Researcher: What makes this site hard to bind? The target is a cyclophilin-like domain-containing protein from Pseudomonas, and the sequence I have may be only one domain of it.
Target sequence: MRATWLGLLASMLVLGSYSTMNEAASASSLTENTGMWMTVGEQRFAITLADNAAARALVALLPLTLDMSDLNRNEKYATLPRALPTQASKPGTIHSGDLMLYGPDTLVVFYTNFVSTYAYTRLGRVDDPARLAQALGRRGVQVMFSQN
The binder is a 94-residue helical miniprotein.
Starting binder sequence: DDEAEALKAEMDELQQQMKEVGEGLEVADDLEQLEGLQIRLSMFAKYFKEKMAGLTEEELEDNQEAILQLQQDFVNKVEEVEELMEEREEEEQQ

Predicted structure:
Amino acid sequence: MRATWLGLLASMLVLGSYSTMNEAASASSLTENTGMWMTVGEQRFAITLADNAAARALVALLPLTLDMSDLNRNEKYATLPRALPTQASKPGTIHSGDLMLYGPDTLVVFYTNFVSTYAYTRLGRVDDPARLAQALGRRGVQVMFSQN
Amino acid sequence: DDEAEALKAEMDELQQQMKEVGEGLEVADDLEQLEGLQIRLSMFAKYFKEKMAGLTEEELEDNQEAILQLQQDFVNKVEEVEELMEEREEEEQQ
């Protein structure tokens, strides 16, 4: 029995093209560290990573340079080059500096405090987020992630 | 056995994403919130396409009803968001 529903999935592709792709060099060997840097222009932010499989898998992709888009004037997002393991839950309250994974492959950096009904896998948190909103701005922004 | 549990979890994730968009539609009241829902819908579409492409014919057949329901729900929500956005754009141009 063949389902014709691959044709229906093709129609979903017509509804939108939202993919942006960044080539990230895969490092053959990464030093194990609990820290990560996020660099925006000339500003650098230290990130404390969560102790979970998703965060470890994220570190394995570093360094990354991502062209991040804005959503709702409270978060920046970009598609990762590879899906990560997920353990999604609803955080309830989001805090500026939270680093999350939406679905299997969308990296999210939050830069405001607000209540969210969406589920995320926690990746980490920017240690000192006070200047984060100013650094990220309200539009698309290029962000570099690197290991300590 | 573990593969069947993983597929179940992935189907549950897809259903949860559609439920979340539905909840967002109930409270959305401006263009920015509606644009945010469009972005969520695009994330769903990408993930759904990737997951379906990885299924065997047997897995597709075994889950056909749930998959078709998700696709219909997605189409319906895209249309609803677009209709509300057109309505809001007209109101803001007055």

Modeller: The site mixes two kinds of chemistry. Target residues Leu71, Tyr77, Tyr102, Tyr118 and Tyr120 offer nonpolar and aromatic surface, which rewards close packing. Among them sit charges of both signs: Arg73 and Lys90 are positive, Glu75 and Asp105 negative. A binder has to cover the first group without leaving the second unpaired or facing like charge.

Researcher: How are the mutations judged?

Modeller: Nothing here is measured: the structures are predicted, and each effect comes from comparing the interface scores a structure prediction model gives before and after a mutation. The template is the best design so far, and a trial replaces it only if it is predicted to bind better.

Researcher: A basic question first: what does K49M, in helix 2, do to predicted affinity for the target?

Modeller: Reduces it, plainly. Binder Lys49 has no lasting contact with the target in the template, and with Met49 the model no longer places the binder reliably. The contacts therefore don't explain the loss. The template keeps Lys49.

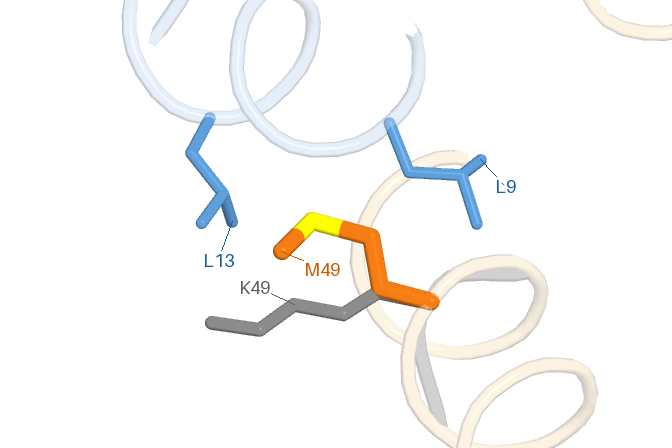
K49M, with the old side chain in gray, the new one in orange and target residues Leu9 and Leu13 in blue, the variant being laid onto the template's pose. Here and below, any dashes link polar atoms that lie close in one sampled model; the description keeps to bonds found in a majority of the models.

Researcher: Is E32I, also in helix 2, a neutral change as far as predicted binding goes?

Modeller: No, it's beneficial, and by a wide margin in the predictions. Binder Glu32 makes a salt bridge with the target's Arg73. Ile32 gives that up and packs against target residues Asn72 and Arg73 instead, while the whole pose shifts. A likely reason is that nonpolar contact pays better here than the single charge pair. E32I joins the template.

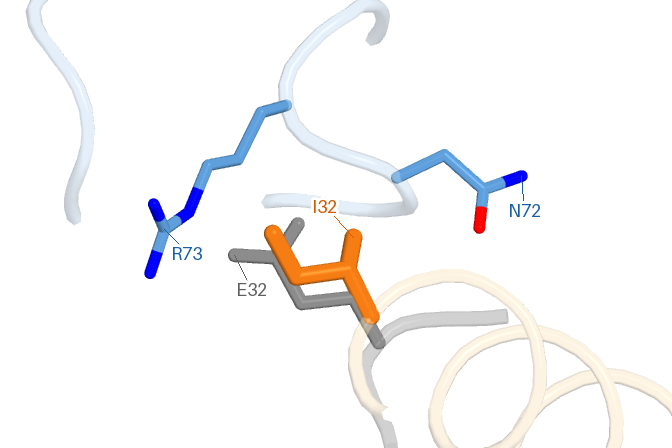
E32I beside target residues Asn72 and Arg73.

Researcher: Label the E13H variant, in helix 1, as gain, loss or neutral with respect to predicted binding.

Modeller: Loss, and a large one. Binder Glu13 only grazes the target's Gly103, whereas His13 packs against it and the pose moves. More contact comes with a much poorer prediction, so the local contacts don't account for the result. The template keeps Glu13.

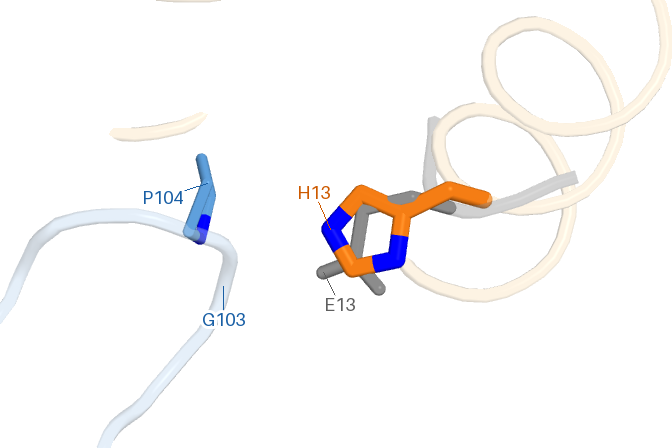
E13H near target residues Gly103 and Pro104.

Researcher: Hypothetically, would G36I and R40T together, both in helix 2, make this binder worse at binding the target or better?

Modeller: Worse, by a large predicted margin. Binder Gly36 lies lightly against the target's Leu71 and Asn72. Arg40 does much more: it forms a salt bridge with the target's Glu75, packs on Tyr102 and Tyr118, and hydrogen-bonds to Tyr120. With both mutations in, the model finds no dependable pose. Threonine's lack of charge probably matters beside Glu75, but the trial cannot separate the two changes. Neither is kept.

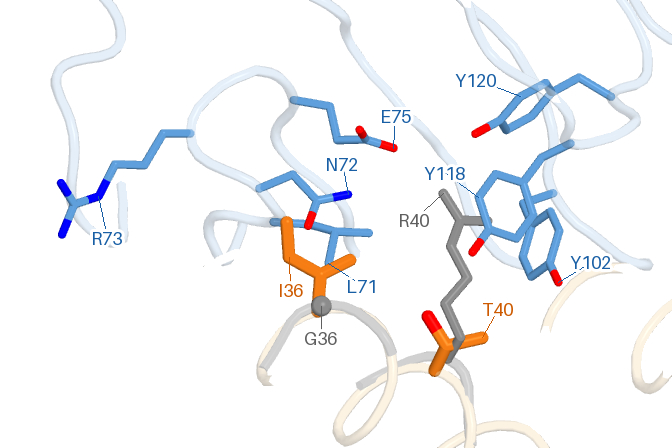
R40T and G36I, the variant laid onto the template's pose, with target residues Leu71, Asn72, Arg73, Glu75, Tyr102, Tyr118 and Tyr120.

Researcher: How would you characterise the impact of I32V plus R40E on the predicted bound state?

Modeller: The bound state is destabilised, severely, in the predictions. Ile32 packs on the target's Asn72 and Arg73, and Arg40 holds the same contacts with Glu75, Tyr102, Tyr118 and Tyr120. The double variant has no trustworthy pose. Glu40 would put a negative charge where the template pairs a positive one with the target's Glu75, a likely source of trouble, though I32V's share is unknown. The template stays as it is.

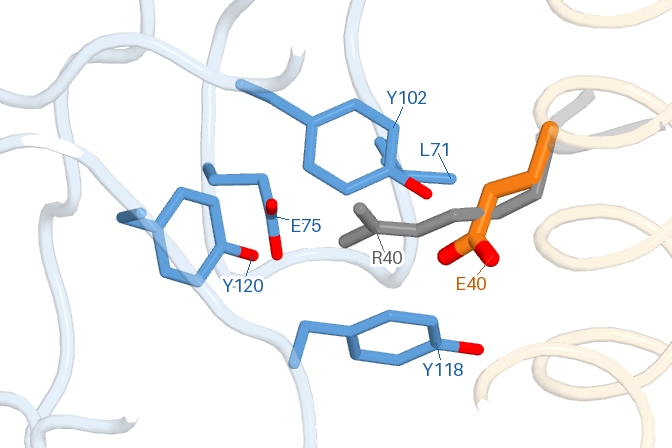
R40E, the variant laid onto the template's pose, with target residues Leu71, Glu75, Tyr102, Tyr118 and Tyr120.

Researcher: Before I put E20Y with Y47H on the order sheet, tell me: does the pair hurt predicted binding to the target?

Modeller: Yes, predicted binding suffers, plainly though not drastically. In helix 1, Glu20 hydrogen-bonds to the target's Tyr102 and to the backbone of Ala119, and packs on Tyr118. Tyr20 trades those hydrogen bonds for packing on Lys90, Tyr118 and Ala119. In helix 2, His47 keeps Tyr47's packing on the target's Pro104 and adds a hydrogen bond to Asp105. Losing the acid's polar contacts may be the cost, but the mutations were not tried apart. Both are dropped.

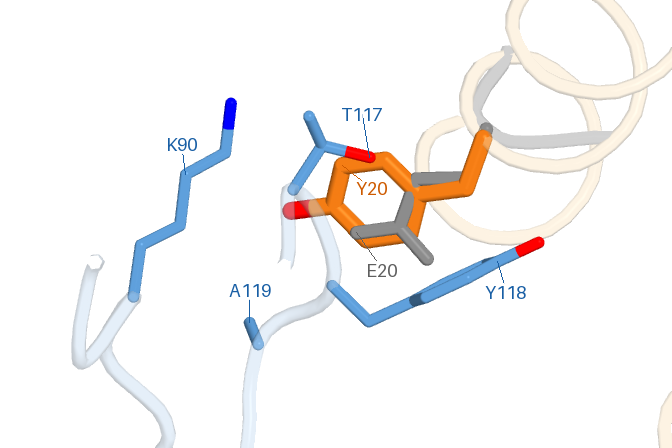
E20Y, the template laid onto the variant's pose, with target residues Lys90, Thr117, Tyr118 and Ala119.

Researcher: What does I39F, in helix 2, do to predicted affinity for the target?

Modeller: Reduces it, by a lot. Ile39 packs on the target's Leu71 and Tyr77; Phe39 keeps both and reaches Tyr102 as well. Around it, binder Tyr47 gains packing on Gly103 and a hydrogen bond to Asp105, while Glu20 loses its hydrogen bond to Tyr102 and Met43 its packing on Tyr77. The bulkier ring may disturb its neighbours more than its extra contact repays. Ile39 stays in the template.

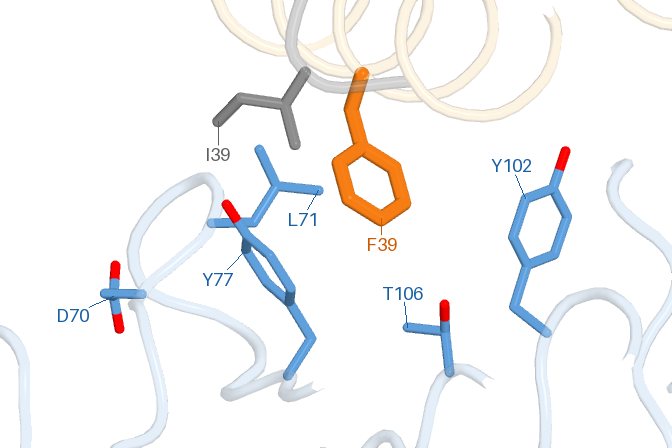
I39F among target residues Asp70, Leu71, Tyr77, Tyr102 and Thr106.

Researcher: Is A9K in helix 1, combined with K77I in helix 3, a neutral change as far as predicted binding goes?

Modeller: No, it's beneficial, a plain predicted gain. Ala9 has no lasting contact, while Lys9 hydrogen-bonds to the target's Thr86, including its backbone. Residue 77 touches nothing on the target before or after. The pose shifts, and Glu20 loses its hydrogen bond to Tyr102. Lys9's new polar contacts are the likelier explanation, though K77I was never tested alone. Both mutations join the template.

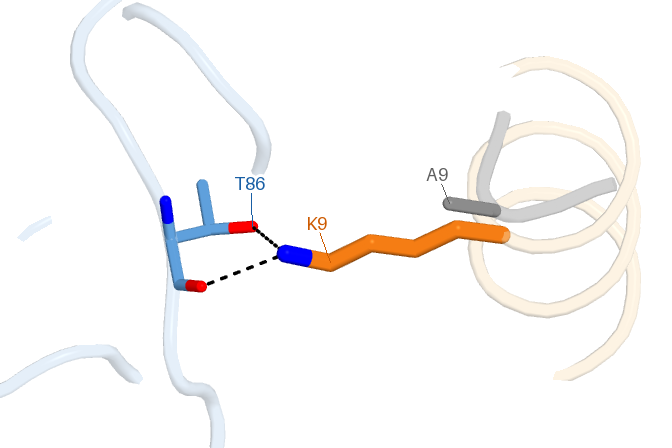
A9K beside target residue Thr86.

Researcher: Label the D1S variant, at the binder's first residue, as gain, loss or neutral with respect to predicted binding.

Modeller: Neutral. Neither Asp1 nor Ser1 holds any steady contact with the target, which fits the flat prediction even though the pose shifts somewhat. With no gain to carry forward, the template keeps Asp1.

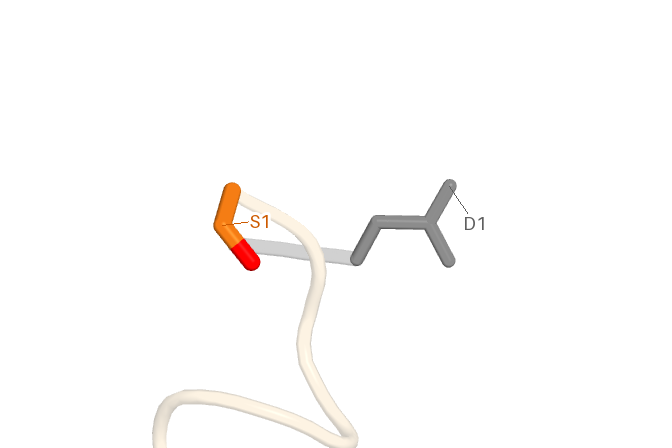
D1S, the template laid onto the variant's pose, with no target residue close enough to be drawn.

Researcher: Hypothetically, would K9R with R40M make this binder worse at binding the target or better?

Modeller: Worse, and far worse in the predictions. The template's Lys9 hydrogen-bonds to the target's Thr86, and Arg40 pairs with Glu75, packs on Tyr102 and Tyr118, and hydrogen-bonds to Tyr120. The variant's pose is too uncertain to read new contacts from. Met40 has no charge to offer Glu75, which may well contribute, but this pair leaves the blame undivided. Neither mutation is kept.

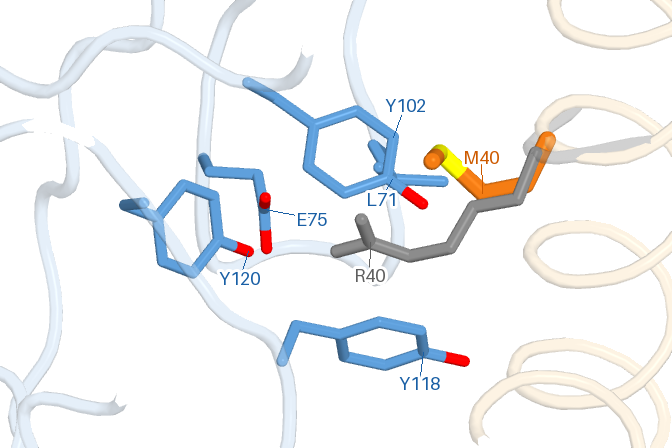
R40M from the double variant, laid onto the template's pose, with target residues Leu71, Glu75, Tyr102, Tyr118 and Tyr120.

Researcher: And R40M alone, with Lys9 left in place: how would you characterise its impact on the predicted bound state?

Modeller: The bound state is destabilised in the predictions, again by a large margin. This isolates position 40: replacing Arg40 is enough to cost the model its confident pose. Methionine can still offer nonpolar bulk, but not the positive charge that faces the target's Glu75, the probable reason for the loss. What K9R does by itself remains unknown. Arg40 stays.

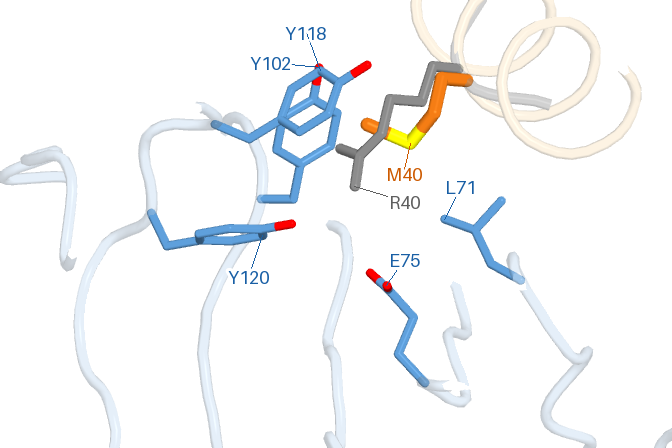
R40M alone, laid onto the template's pose, with target residues Leu71, Glu75, Tyr102, Tyr118 and Tyr120.

Researcher: Before I put E20D on the order sheet, tell me: does it hurt predicted binding to the target?

Modeller: No, it actually helps, and the predicted gain is large. Glu20 packs on the target's Tyr118 and hydrogen-bonds to the backbone of Ala119. Asp20 still packs on Tyr118 and now forms a salt bridge with Lys90. The pose shifts, with binder Gln17 taking up packing on Tyr102 as Arg40 gives it up. The shorter acid keeps its negative charge, and pairing it with Lys90 plausibly drives the gain. E20D enters the template.

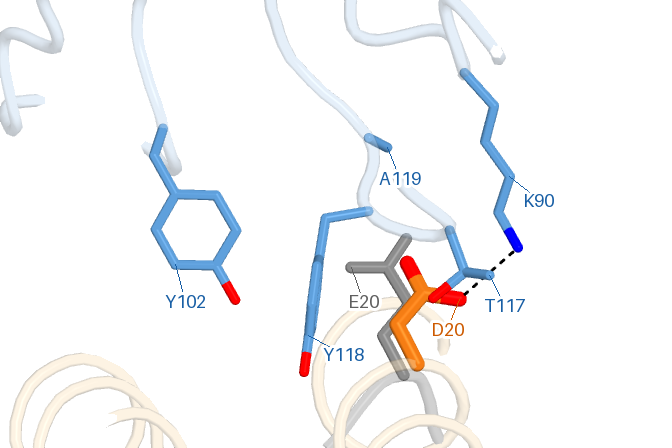
E20D near target residues Lys90, Tyr102, Thr117, Tyr118 and Ala119.

Researcher: What does V21I, next door in helix 1, do to predicted affinity for the target?

Modeller: Leaves it alone. Val21 and Ile21 both make only light contact with the target's Tyr102 and Tyr118. Swapping one nonpolar side chain for a slightly larger one changes little at such a loose spot. The template keeps Val21.

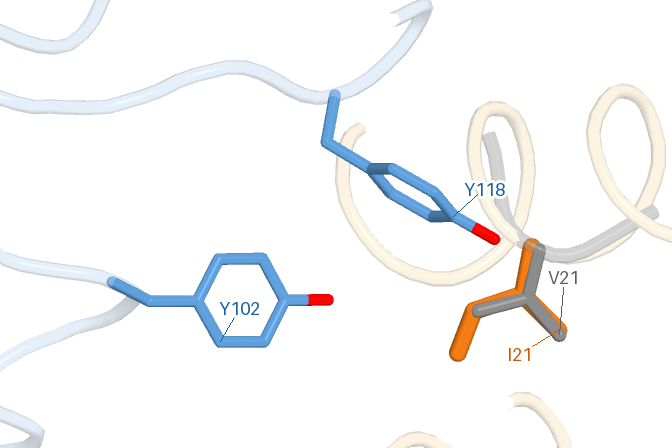
V21I near target residues Tyr102 and Tyr118.

Researcher: Is I32P with K46E, both in helix 2, a neutral change as far as predicted binding goes?

Modeller: No, it's detrimental, and severely so in the predictions. Ile32 packs on the target's Asn72 and Arg73, and Lys46 makes a salt bridge with Asp105; the variant has no pose firm enough to compare. Proline tends to disrupt helices, and Glu46 would bring negative charge towards Asp105, so either could be responsible. The template keeps Ile32 and Lys46.

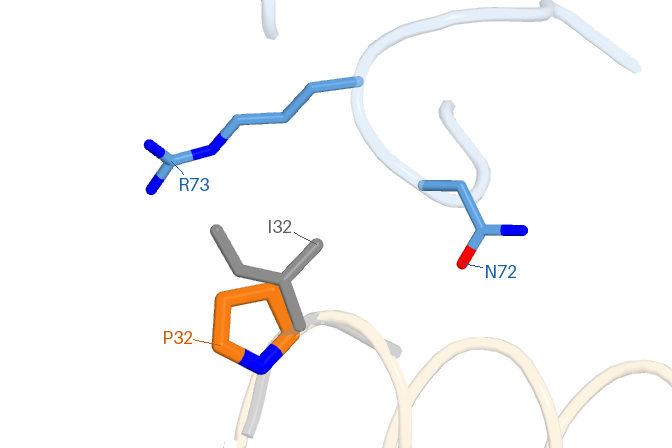
I32P, the variant laid onto the template's pose, with target residues Asn72 and Arg73.

Researcher: Label the variant carrying Y47W in helix 2 and E90A in helix 3 as gain, loss or neutral with respect to predicted binding.

Modeller: Gain, a plain one. Tyr47 packs on the target's Pro104 alone. Trp47 packs on Tyr102, Gly103, Pro104 and Asp105, and hydrogen-bonds to Asp105. Residue 90 has no steady target contact in either form. The pose shifts, so that Arg40 packs on Tyr102 again and Gln17 no longer does. Tryptophan's larger aromatic surface probably helps, but E90A was not separated from it. Both go into the template.

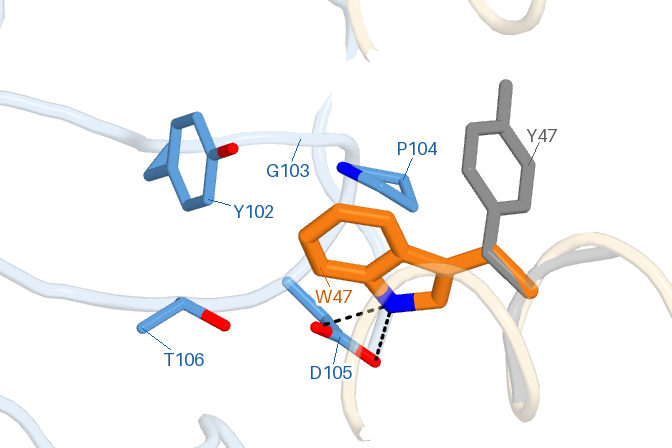
Y47W, the template laid onto the variant's pose, with target residues Tyr102, Gly103, Pro104, Asp105 and Thr106.

Researcher: Hypothetically, would M43L, in helix 2, make this binder worse at binding the target or better?

Modeller: Neither better nor worse, according to the predictions. Met43 packs on the target's Tyr77, Tyr102 and Thr106; Leu43 keeps only Tyr102, and the pose shifts. The lost contacts would suggest a penalty, and nothing in the contacts shows why none appears. Met43 stays.

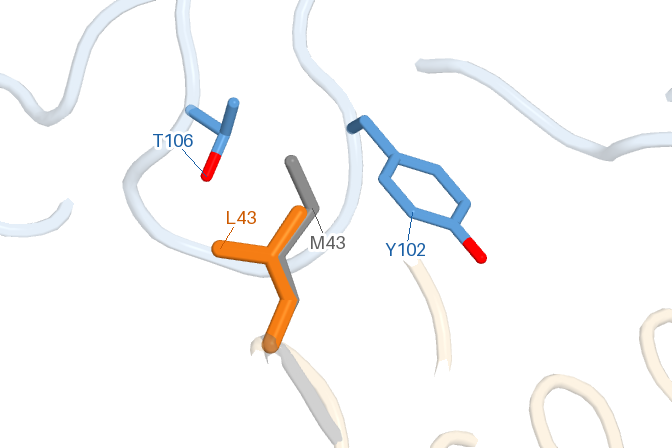
M43L, the template laid onto the variant's pose, with target residues Tyr102 and Thr106.

Researcher: How would you characterise the impact of R40L, paired with E57G in helix 3, on the predicted bound state?

Modeller: The bound state is destabilised, heavily, in the predictions. Here the pose can be read: Leu40 still packs on the target's Tyr102 and Tyr118, but the salt bridge with Glu75 and the hydrogen bond to Tyr120 are gone. Residue 57 has no steady target contact either way. Losing Arg40's polar partners is the likely cause, with some doubt because E57G came along. Neither mutation is adopted.

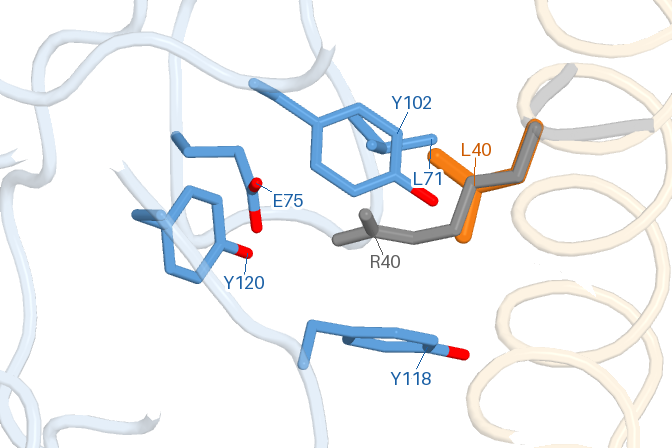
R40L among target residues Leu71, Glu75, Tyr102, Tyr118 and Tyr120.

Researcher: Which design ends up best?

Modeller: The template from the Y47W and E90A trial. It carries A9K, E20D, E32I, Y47W, K77I and E90A, and is predicted to bind far better than the start.
Final binder sequence: DDEAEALKKEMDELQQQMKDVGEGLEVADDLIQLEGLQIRLSMFAKWFKEKMAGLTEEELEDNQEAILQLQQDFVNIVEEVEELMEEREAEEQQ

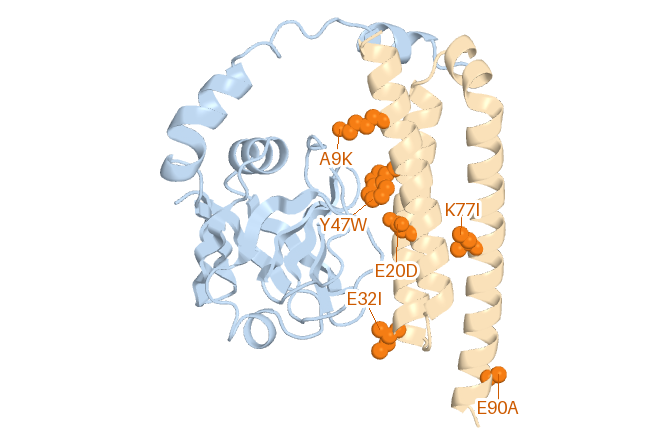
The whole final complex, with the target in pale blue, the binder in pale orange and the side chains that differ from the start as orange spheres.

Researcher: So what does this target want from a binder?

Modeller: Above all, the predictions favor arginine at binder position 40, where it meets the target's Glu75, Tyr102, Tyr118 and Tyr120. Every replacement tried there came out far worse, and methionine did so on its own. Nonpolar packing without the charge does not appear to be enough.

Position 20 favors a short acid: aspartate, which pairs with the target's Lys90, outdoes glutamate. Position 32 favors isoleucine over glutamate against Asn72 and Arg73; valine and proline were tried only alongside other mutations, so their own effects are open. At position 39, isoleucine suits Leu71 and Tyr77 better than phenylalanine does. Position 43 accepts methionine or leucine.

Position 47 appears to want a broad aromatic such as tryptophan over Gly103 and Pro104, and position 9 a lysine that reaches Thr86, though each arrived with a second mutation. Lysine at position 46 pairs with Asp105 and seems worth keeping, although its reversal to glutamate was tested only beside a proline. Glutamate at position 13 is also worth keeping, since histidine there was far worse.

What to avoid, by these predictions, is removing Arg40's charge, or assuming that a larger side chain with more contacts must bind better: I39F and E13H both added packing and both lost heavily.